# An antibody Fv against a Bacteroidales DUF3846 protein

The surface covered on this target, a DUF3846 domain-containing protein from Bacteroidales, centred on a strand of mixed hydrophobic and acidic residues. A helix and the C-terminus flanked it, along with loops rich in glutamate and aspartate. All structures and binding outcomes described here were computed predictions, and none was measured in an experiment.

Target sequence: MYERLLAERKYYVELCTTHKPEGMAEIIKTDGTRQPVQPVNGSNFTLEEIQTIVGGYIELVELDGNTTMVVNEEGKLEDLPLNLEATGVFRSHYPDSDDFIVGDVLVCNNNQIR

Starting Fv: VH: QVQLQESGPGLVKPSETLSLTCTVSGFPELSRTVHWVRQAPGKGLEWLGVIRNKNKARYNTPFTSRLTISVDTSKNQFSLKLSSVTAADTAVYYCARLTHYLRDHWGQGTLVTVSS VL: EIVLTQSPDFQSVTPKEKVTITCRASQSVGLNLHWYQQKPDQSPKLLIKHLNLFSSGIPSRFSGSGSGTDFTLTINSLEAEDAATYYCQQMRSYARTFGQGTKLEIK

In silico complex, binder last:
Amino acid sequence: MYERLLAERKYYVELCTTHKPEGMAEIIKTDGTRQPVQPVNGSNFTLEEIQTIVGGYIELVELDGNTTMVVNEEGKLEDLPLNLEATGVFRSHYPDSDDFIVGDVLVCNNNQIR
Amino acid sequence: QVQLQESGPGLVKPSETLSLTCTVSGFPELSRTVHWVRQAPGKGLEWLGVIRNKNKARYNTPFTSRLTISVDTSKNQFSLKLSSVTAADTAVYYCARLTHYLRDHWGQGTLVTVSS
Amino acid sequence: EIVLTQSPDFQSVTPKEKVTITCRASQSVGLNLHWYQQKPDQSPKLLIKHLNLFSSGIPSRFSGSGSGTDFTLTINSLEAEDAATYYCQQMRSYARTFGQGTKLEIK
Repeated sequence: MYERLLAERKYYVELCTTHKPEGMAEIIKTDGTRQPVQPVNGSNFTLEEIQTIVGGYIELVELDGNTTMVVNEEGKLEDLPLNLEATGVFRSHYPDSDDFIVGDVLVCNNNQIR
Repeated sequence: QVQLQESGPGLVKPSETLSLTCTVSGFPELSRTVHWVRQAPGKGLEWLGVIRNKNKARYNTPFTSRLTISVDTSKNQFSLKLSSVTAADTAVYYCARLTHYLRDHWGQGTLVTVSS
Repeated sequence: EIVLTQSPDFQSVTPKEKVTITCRASQSVGLNLHWYQQKPDQSPKLLIKHLNLFSSGIPSRFSGSGSGTDFTLTINSLEAEDAATYYCQQMRSYARTFGQGTKLEIK
């Protein structure tokens, strides 16, 4: 899986559509679907909520000064599936990176995680 | 921005417990993962273990009986304790934030000598 | 347990030469291999992750290649500042293991 992605870095970038997270938090699933989501308490996601979404331990990937992508910290070690939509979002903020995102992720405003 | 600083005694007697602290800043509260790595003089890097959210620690196999890694979240401090030390435990000890998607951050390292 | 074996252990090199360092894993790590540079009295510095994903600020003369069990770090046109010890590191398992290191010195 990852070897194909590294060999096809140019192809991968061109397949990903531009992504503009506008205000609402969302789960981006590996099948390409985006699911709007709100924290249960109405203000911020708990660690348990986020761990359920990503399926394990978390790593925070700052996208910009307002937005963070939360990913499974061990996703590449667990061989989780490629997430093309999330990779597109990531690379729109890190255009010089050939890196890629795996597993389901949460994209939210920084004030919704602490 | 992210900073790590190791501290502790530079000399430990054989058979005693080596105890180190890593003070951190600039870490997101929900993602406080810290690794420990050591390097004996003139030798290579040896991974000791990691601690993640909710004090979940994992250790390199040779150290499972002697090593404890912990965190005091109220003080932004991570601790390493290695029991029953010998001269083979003489090394520079590093704490580090090793991530999968962004850059690494390493402390300066602190030399611990095990000697009578 | 995954063991990484580097070759050579030590190499005396001339500036401008091409240098190749190899890392062999005892079992497949896929693309989960990093390269670190460490200069005397300094902390290790990440050079390359996941085969050939460069860390910020790394000169283009460094490149990585390989997959599975056999990996190579190449320095095209060595510079004096490249004198250091180089480590491969795997992260296919939760335990991160390092190779024994390759020390480069300038002739």

Binder residues are marked HC for the heavy chain or LC for the light chain, and unmarked residues belong to the target. Numbering is sequential along each chain and follows no antibody scheme.

In the starting model, CDR-H1 lay against Leu47, Leu60 and the terminal Ile113 and Arg114. CDR-H2 met Tyr57, Glu73 and Glu74, while CDR-H3 followed the strand at Glu59 and Val61. The light chain made more scattered contacts.

## CDR-H2 and the centre of the site

The HC Asn53→Gln variant, computed against the starting design, came out positive for binding. The CDR-H2 asparagine had only grazed Leu47 and Tyr57. Glutamine, longer by one methylene, rested against both and hydrogen-bonded to Gln51 and the backbone of Ile58. The added length probably brought the amide within reach of those partners. The swap was kept, and this variant became the running best.

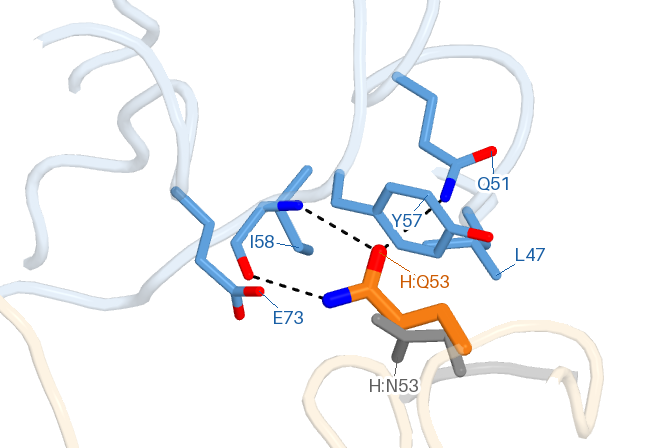
HC Asn53→Gln with the old side chain in gray, the new one in orange, and target residues Leu47, Gln51, Tyr57, Ile58 and Glu73 in blue. Each close-up shows one of several predicted models, with close polar atoms joined by dashes; some don't hold up in repeat predictions, and the text doesn't count them.

For the HC Arg52→Asn/LC Lys49→Leu variant, predicted affinity fell far below that of the running best. The CDR-H2 arginine had lain against Tyr57 and formed salt bridges with Glu73 and Glu74, whereas the framework lysine had only skimmed Asp99. The variant could not be placed reliably on the target, so its contacts were unknown. Losing the positive charge beside the glutamates was a plausible cause, although the swaps were not tested separately.

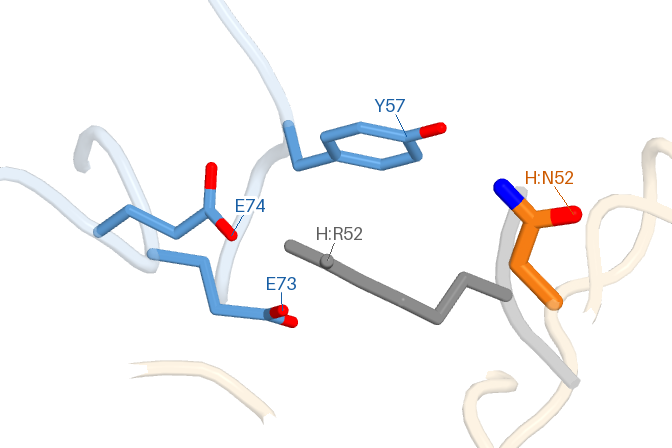
HC Arg52→Asn laid onto the earlier design's pose, beside Tyr57, Glu73 and Glu74.

With HC Tyr101→Thr/LC Leu31→Val in place, modelled binding was weaker than for the running best. The CDR-H3 tyrosine had nestled among Val61, Val71, Lys76 and Ile101, with its backbone bonded to Glu59. Threonine hydrogen-bonded to Glu59 but kept only Val61 from that cluster. HC His100 also lost its hydrogen bonds to Glu59, while HC Thr99 gained one. In CDR-L1, valine met Tyr2, Glu3 and Leu6 where leucine had held no steady contact, and LC Leu53 reached Leu6. These gains may have been too little to offset removal of the aromatic ring.

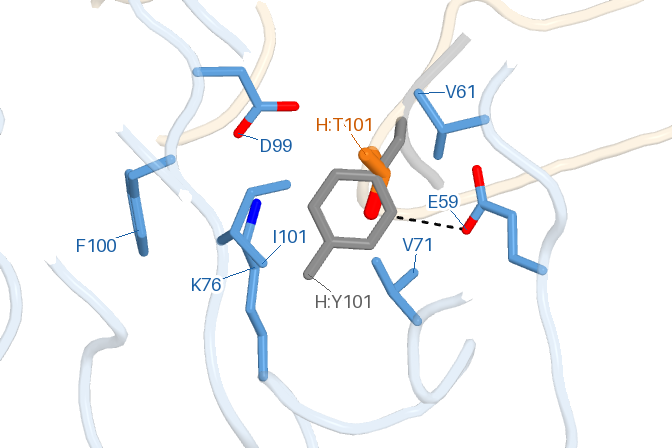
HC Tyr101→Thr among Glu59, Val61, Val71, Lys76, Asp99, Phe100 and Ile101.

The predicted change in binding for HC Glu29→Tyr/HC Gln53→Phe was a large decrease. At HC position 29, in CDR-H1, old and new residues alike only brushed Arg114. The clearer change was in CDR-H2, where phenylalanine touched Leu47 and Ile58 but gave up the Tyr57 contact and glutamine's hydrogen bonds. A phenyl ring has no polar group to replace an amide, which likely contributed to the drop.

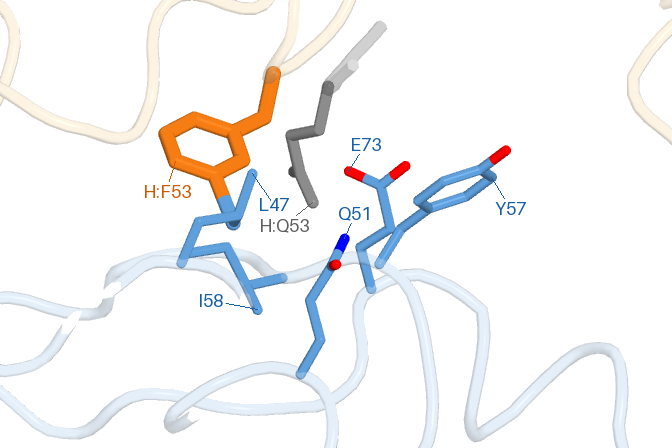
HC Gln53→Phe beside Leu47, Gln51, Tyr57, Ile58 and Glu73.

## The C-terminus and the acidic loop

The HC Leu30→Arg variant was predicted to associate with the target less readily than the running best. This CDR-H1 leucine had sat against Leu47, Ile113 and Arg114, with a backbone-to-backbone hydrogen bond to Arg114. Arginine left those partners to lie against Thr46 and bond to the backbone of Phe45. Its broad guanidinium group apparently fitted poorly in the site between helix and C-terminus.

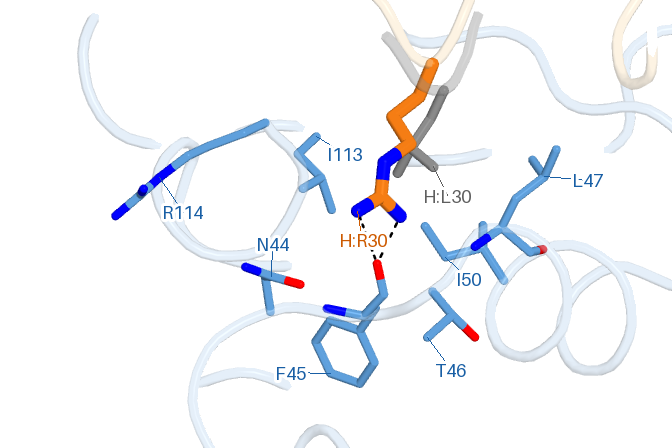
HC Leu30→Arg with Asn44, Phe45, Thr46, Leu47, Ile50, Ile113 and Arg114.

In the modelling, HC Thr33→Ala/HC Arg52→Thr appeared to compromise binding. The Fv took a different pose, without the arginine's salt bridges to Glu73 and Glu74 or its contact with Tyr57. HC Thr52 instead met Leu77 and hydrogen-bonded to Glu78. In CDR-H1, the backbone of HC Ala33 bonded to Glu74, where threonine had scarcely reached Glu73. The shift suggested that the arginine helped set the binder's orientation, though either swap could have contributed.

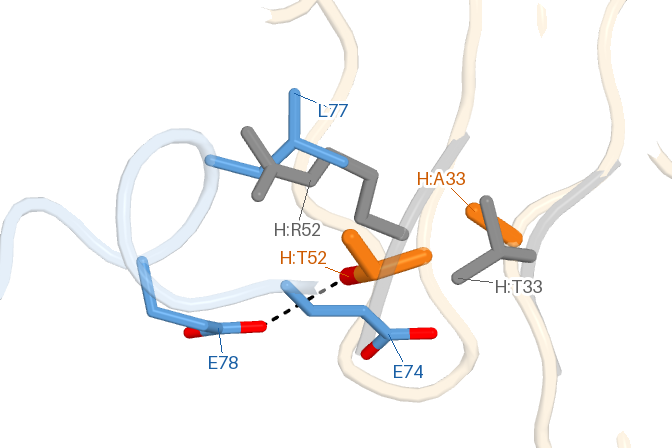
HC Thr33→Ala/HC Arg52→Thr near Glu74, Leu77 and Glu78, with the old binder laid onto the new pose.

Computed against the running best, HC Arg52→Ser/LC Arg92→Tyr was strongly negative for binding. No dependable pose emerged from which to read new contacts. The CDR-L3 arginine had made only glancing contact with Leu77, so the likelier cause was the short, neutral serine, which could not form the salt bridges to Glu73 and Glu74. As in the earlier replacements of HC Arg52, a second swap left this an inference.

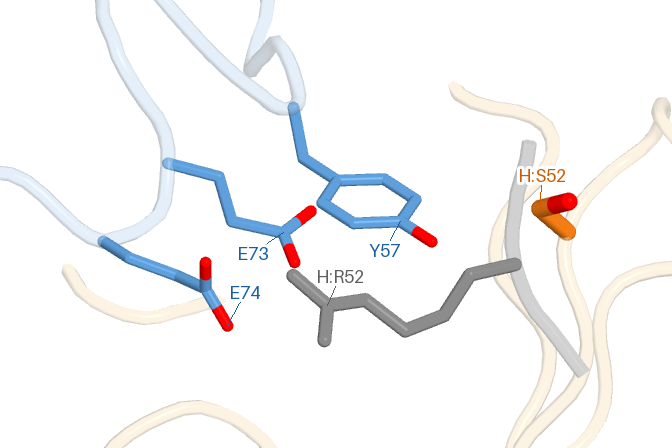
HC Arg52→Ser laid onto the earlier design's pose, with Tyr57, Glu73 and Glu74.

## The helix at Leu47 and the light-chain edge

For the HC Gln53→Met variant, predicted affinity declined sharply. Methionine stayed against Leu47 but lost Tyr57 and the hydrogen bonds to Gln51 and the Ile58 backbone. Because methionine has roughly glutamine's length and this swap stood alone, the result suggested that reach was insufficient without the amide at its tip.

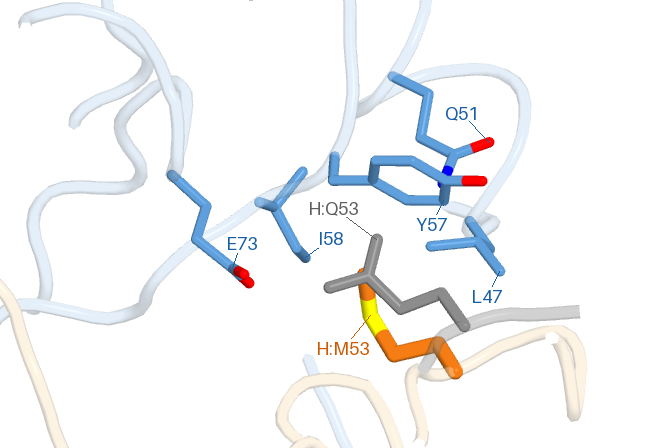
HC Gln53→Met beside Leu47, Gln51, Tyr57, Ile58 and Glu73.

With LC His50→Tyr in place, computed binding was about the same as for the running best. The CDR-L2 histidine had lightly touched Lys76 and Asp99. Tyrosine settled against Lys76, and LC Leu31 picked up a contact with Glu3. Extra packing along this edge seemed to count for little, and the swap was not kept.

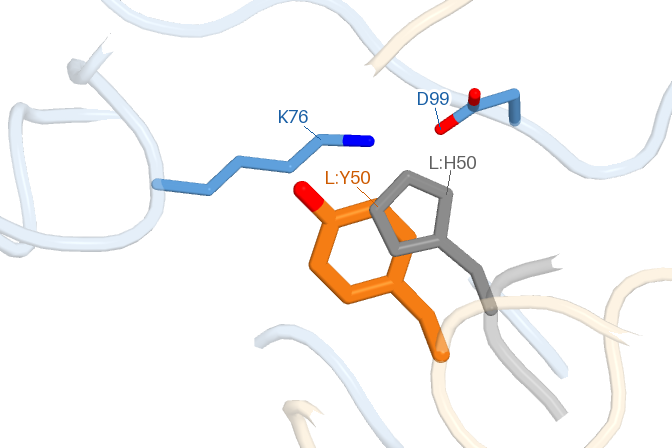
LC His50→Tyr next to Lys76 and Asp99.

The modelled change in binding for HC Gln53→Arg/LC Leu53→Lys was a steep decrease. Arginine retained only Leu47 among glutamine's partners, and LC position 53, in CDR-L2, held no lasting contact before or after. A new salt bridge from HC Arg58 to Glu74 did not rescue the variant. Arginine is longer than glutamine and its side chain cannot accept hydrogen bonds, which may explain why it failed to reproduce the amide's contacts.

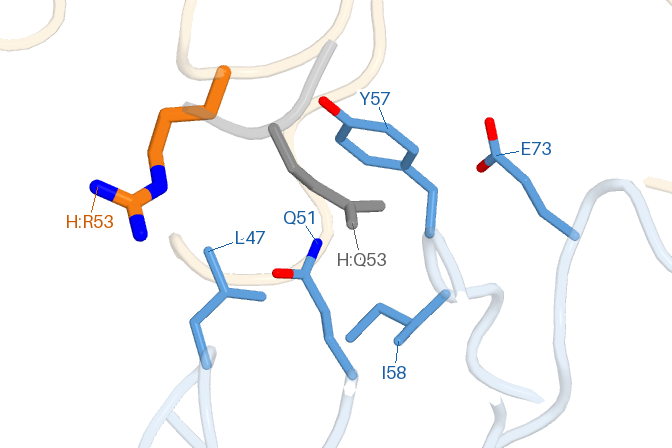
HC Gln53→Arg beside Leu47, Gln51, Tyr57, Ile58 and Glu73.

The HC Leu30→Lys/HC Thr33→Ser variant was expected to associate about as readily as the running best. Lysine lost Ile113 but, unlike arginine at this position, stayed against Leu47 and Arg114 and bonded to the Arg114 backbone. It also reached Thr46. Its slender, flexible chain may have stood in for leucine. Serine grazed Glu73 just as threonine had, and HC His100 lost a hydrogen bond to Glu59. Neither swap was carried forward.

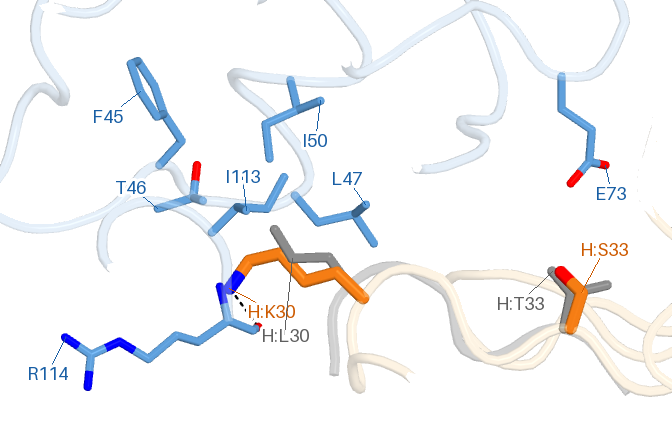
HC Leu30→Lys/HC Thr33→Ser with Phe45, Thr46, Leu47, Ile50, Glu73, Ile113 and Arg114.

## Tyr57 and the adjoining strand

In the predictions, HC Lys56→Asn/HC Leu102→Thr appeared to boost binding. The CDR-H2 lysine had hardly met Tyr57, whereas asparagine lay against it and formed a hydrogen bond. In CDR-H3, threonine preserved leucine's contacts with Val61 and Tyr94. Elsewhere HC Pro28 gained Ile113, and HC His100 lost its bond to the Glu73 backbone. Closer engagement of Tyr57 by a short amide was a reasonable explanation, but neither swap was isolated. Both entered the running best.

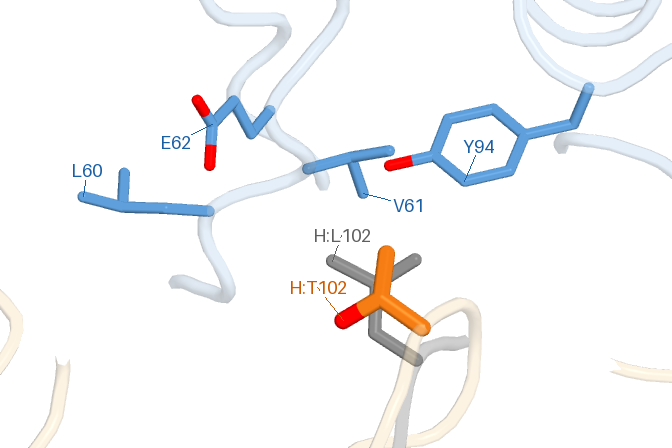
HC Leu102→Thr with Leu60, Val61, Glu62 and Tyr94.

Computed against that new running best, HC Lys54→Leu/HC Thr99→Arg was positive for binding. Leucine in CDR-H2 kept the contact with Leu47 while giving up lysine's hydrogen bond to Gln51. In CDR-H3, arginine lay against Glu59 as threonine had, but also bonded to the Leu60 backbone and formed a salt bridge with Glu62. HC Arg97 paired with Glu62 as well. A long cation plausibly suited this acidic strand, and leucine may have suited its hydrophobic neighbour. The two swaps were carried forward together.

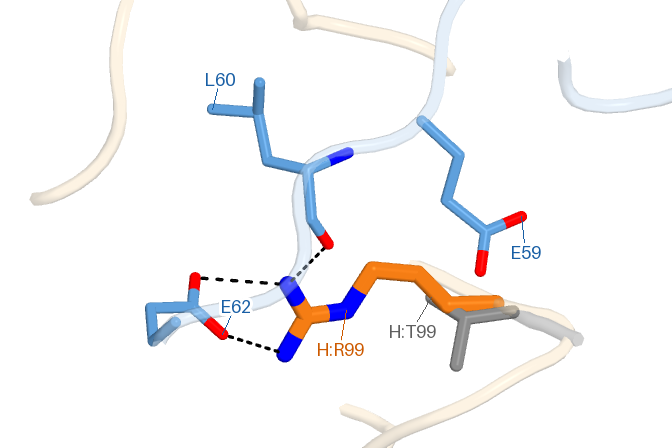
HC Thr99→Arg beside Glu59, Leu60 and Glu62.

For the HC Asn56→Asp/HC Arg99→Ser variant, predicted affinity declined. Aspartate maintained asparagine's packing and hydrogen bond with Tyr57. Serine bonded to Glu59 but no longer reached Leu60 or Glu62, and the salt bridge from HC Arg97 to Glu62 disappeared. HC Tyr101 gained packing against Glu59 and lost it against Phe90. The contacts pointed toward the missing arginine, though adding negative charge near an acidic surface could also have hurt.

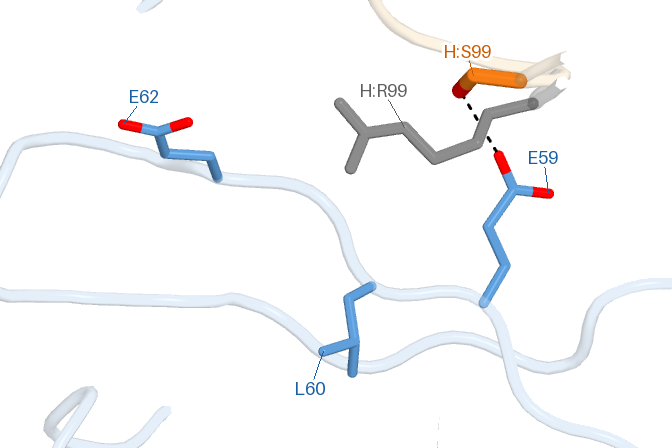
HC Arg99→Ser beside Glu59, Leu60 and Glu62.

With HC Arg99→Asn in place, modelled binding was weaker than for the running best. Asparagine still touched Glu59 but lost the Leu60 backbone bond and the Glu62 salt bridge. Again HC Arg97 parted from Glu62 and HC Tyr101 from Phe90. This lone swap showed that the arginine itself mattered to the prediction, probably through its charge and reach and by steadying the surrounding loop.

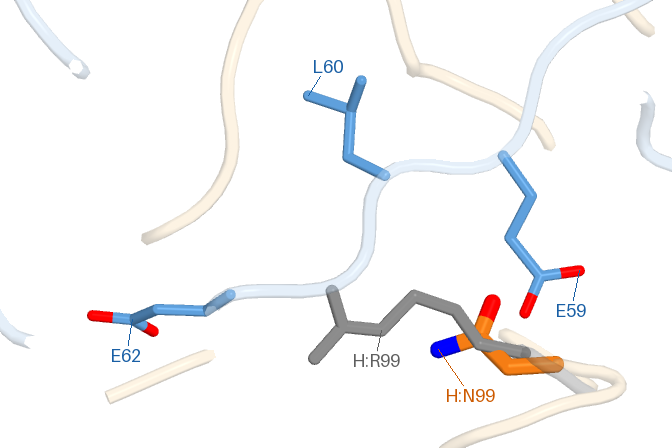
HC Arg99→Asn beside Glu59, Leu60 and Glu62.

## The whole interface

The best design overall carried HC Asn53→Gln/HC Lys54→Leu/HC Lys56→Asn/HC Thr99→Arg/HC Leu102→Thr, with the light chain unchanged. It was predicted to bind far better than the starting Fv, and its interface was modelled with confidence.

Final Fv: VH: QVQLQESGPGLVKPSETLSLTCTVSGFPELSRTVHWVRQAPGKGLEWLGVIRQLNNARYNTPFTSRLTISVDTSKNQFSLKLSSVTAADTAVYYCARLRHYTRDHWGQGTLVTVSS VL: EIVLTQSPDFQSVTPKEKVTITCRASQSVGLNLHWYQQKPDQSPKLLIKHLNLFSSGIPSRFSGSGSGTDFTLTINSLEAEDAATYYCQQMRSYARTFGQGTKLEIK

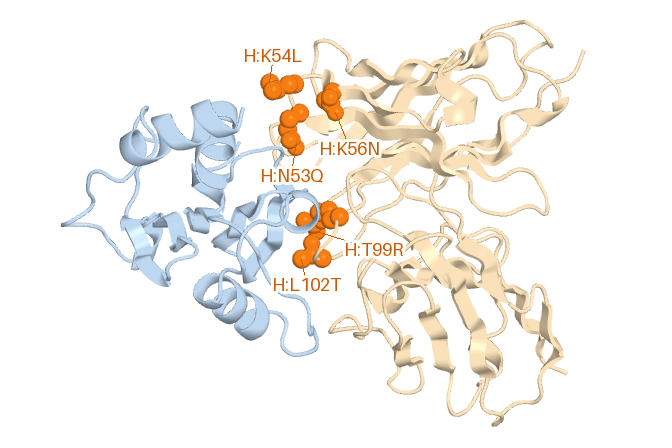
The whole final complex, with the target in pale blue, the binder in pale orange and the side chains that differ from the start as orange spheres.

The predictions favored long, positive side chains facing the target's glutamates: HC Arg52 at Glu73 and Glu74, and HC Arg99, joined by HC Arg97, at Glu62. They also favored glutamine at HC position 53, lying against Leu47 and Tyr57 and bonding to the Ile58 backbone, although its Gln51 bond was absent from the final model. A large aromatic seemed to suit HC position 101, where tyrosine met Val61, Val71, Phe90 and Ile101. HC position 30 suited leucine against the C-terminus and appeared to tolerate lysine. The evidence for that tolerance, and for HC Arg52, HC Tyr101, HC Leu54, HC Asn56 and HC Thr102, came only from paired swaps.

The changes to avoid, on the same predictions, were short neutral residues at HC positions 52 and 99, a small residue at HC position 101, arginine at HC position 30, and methionine, phenylalanine or arginine at HC position 53. No variant with a light-chain swap improved on the running best. The favored interface relied on the heavy-chain loops to cover the hydrophobic patches, bond to the strand's backbone and pair with the acidic side chains around it.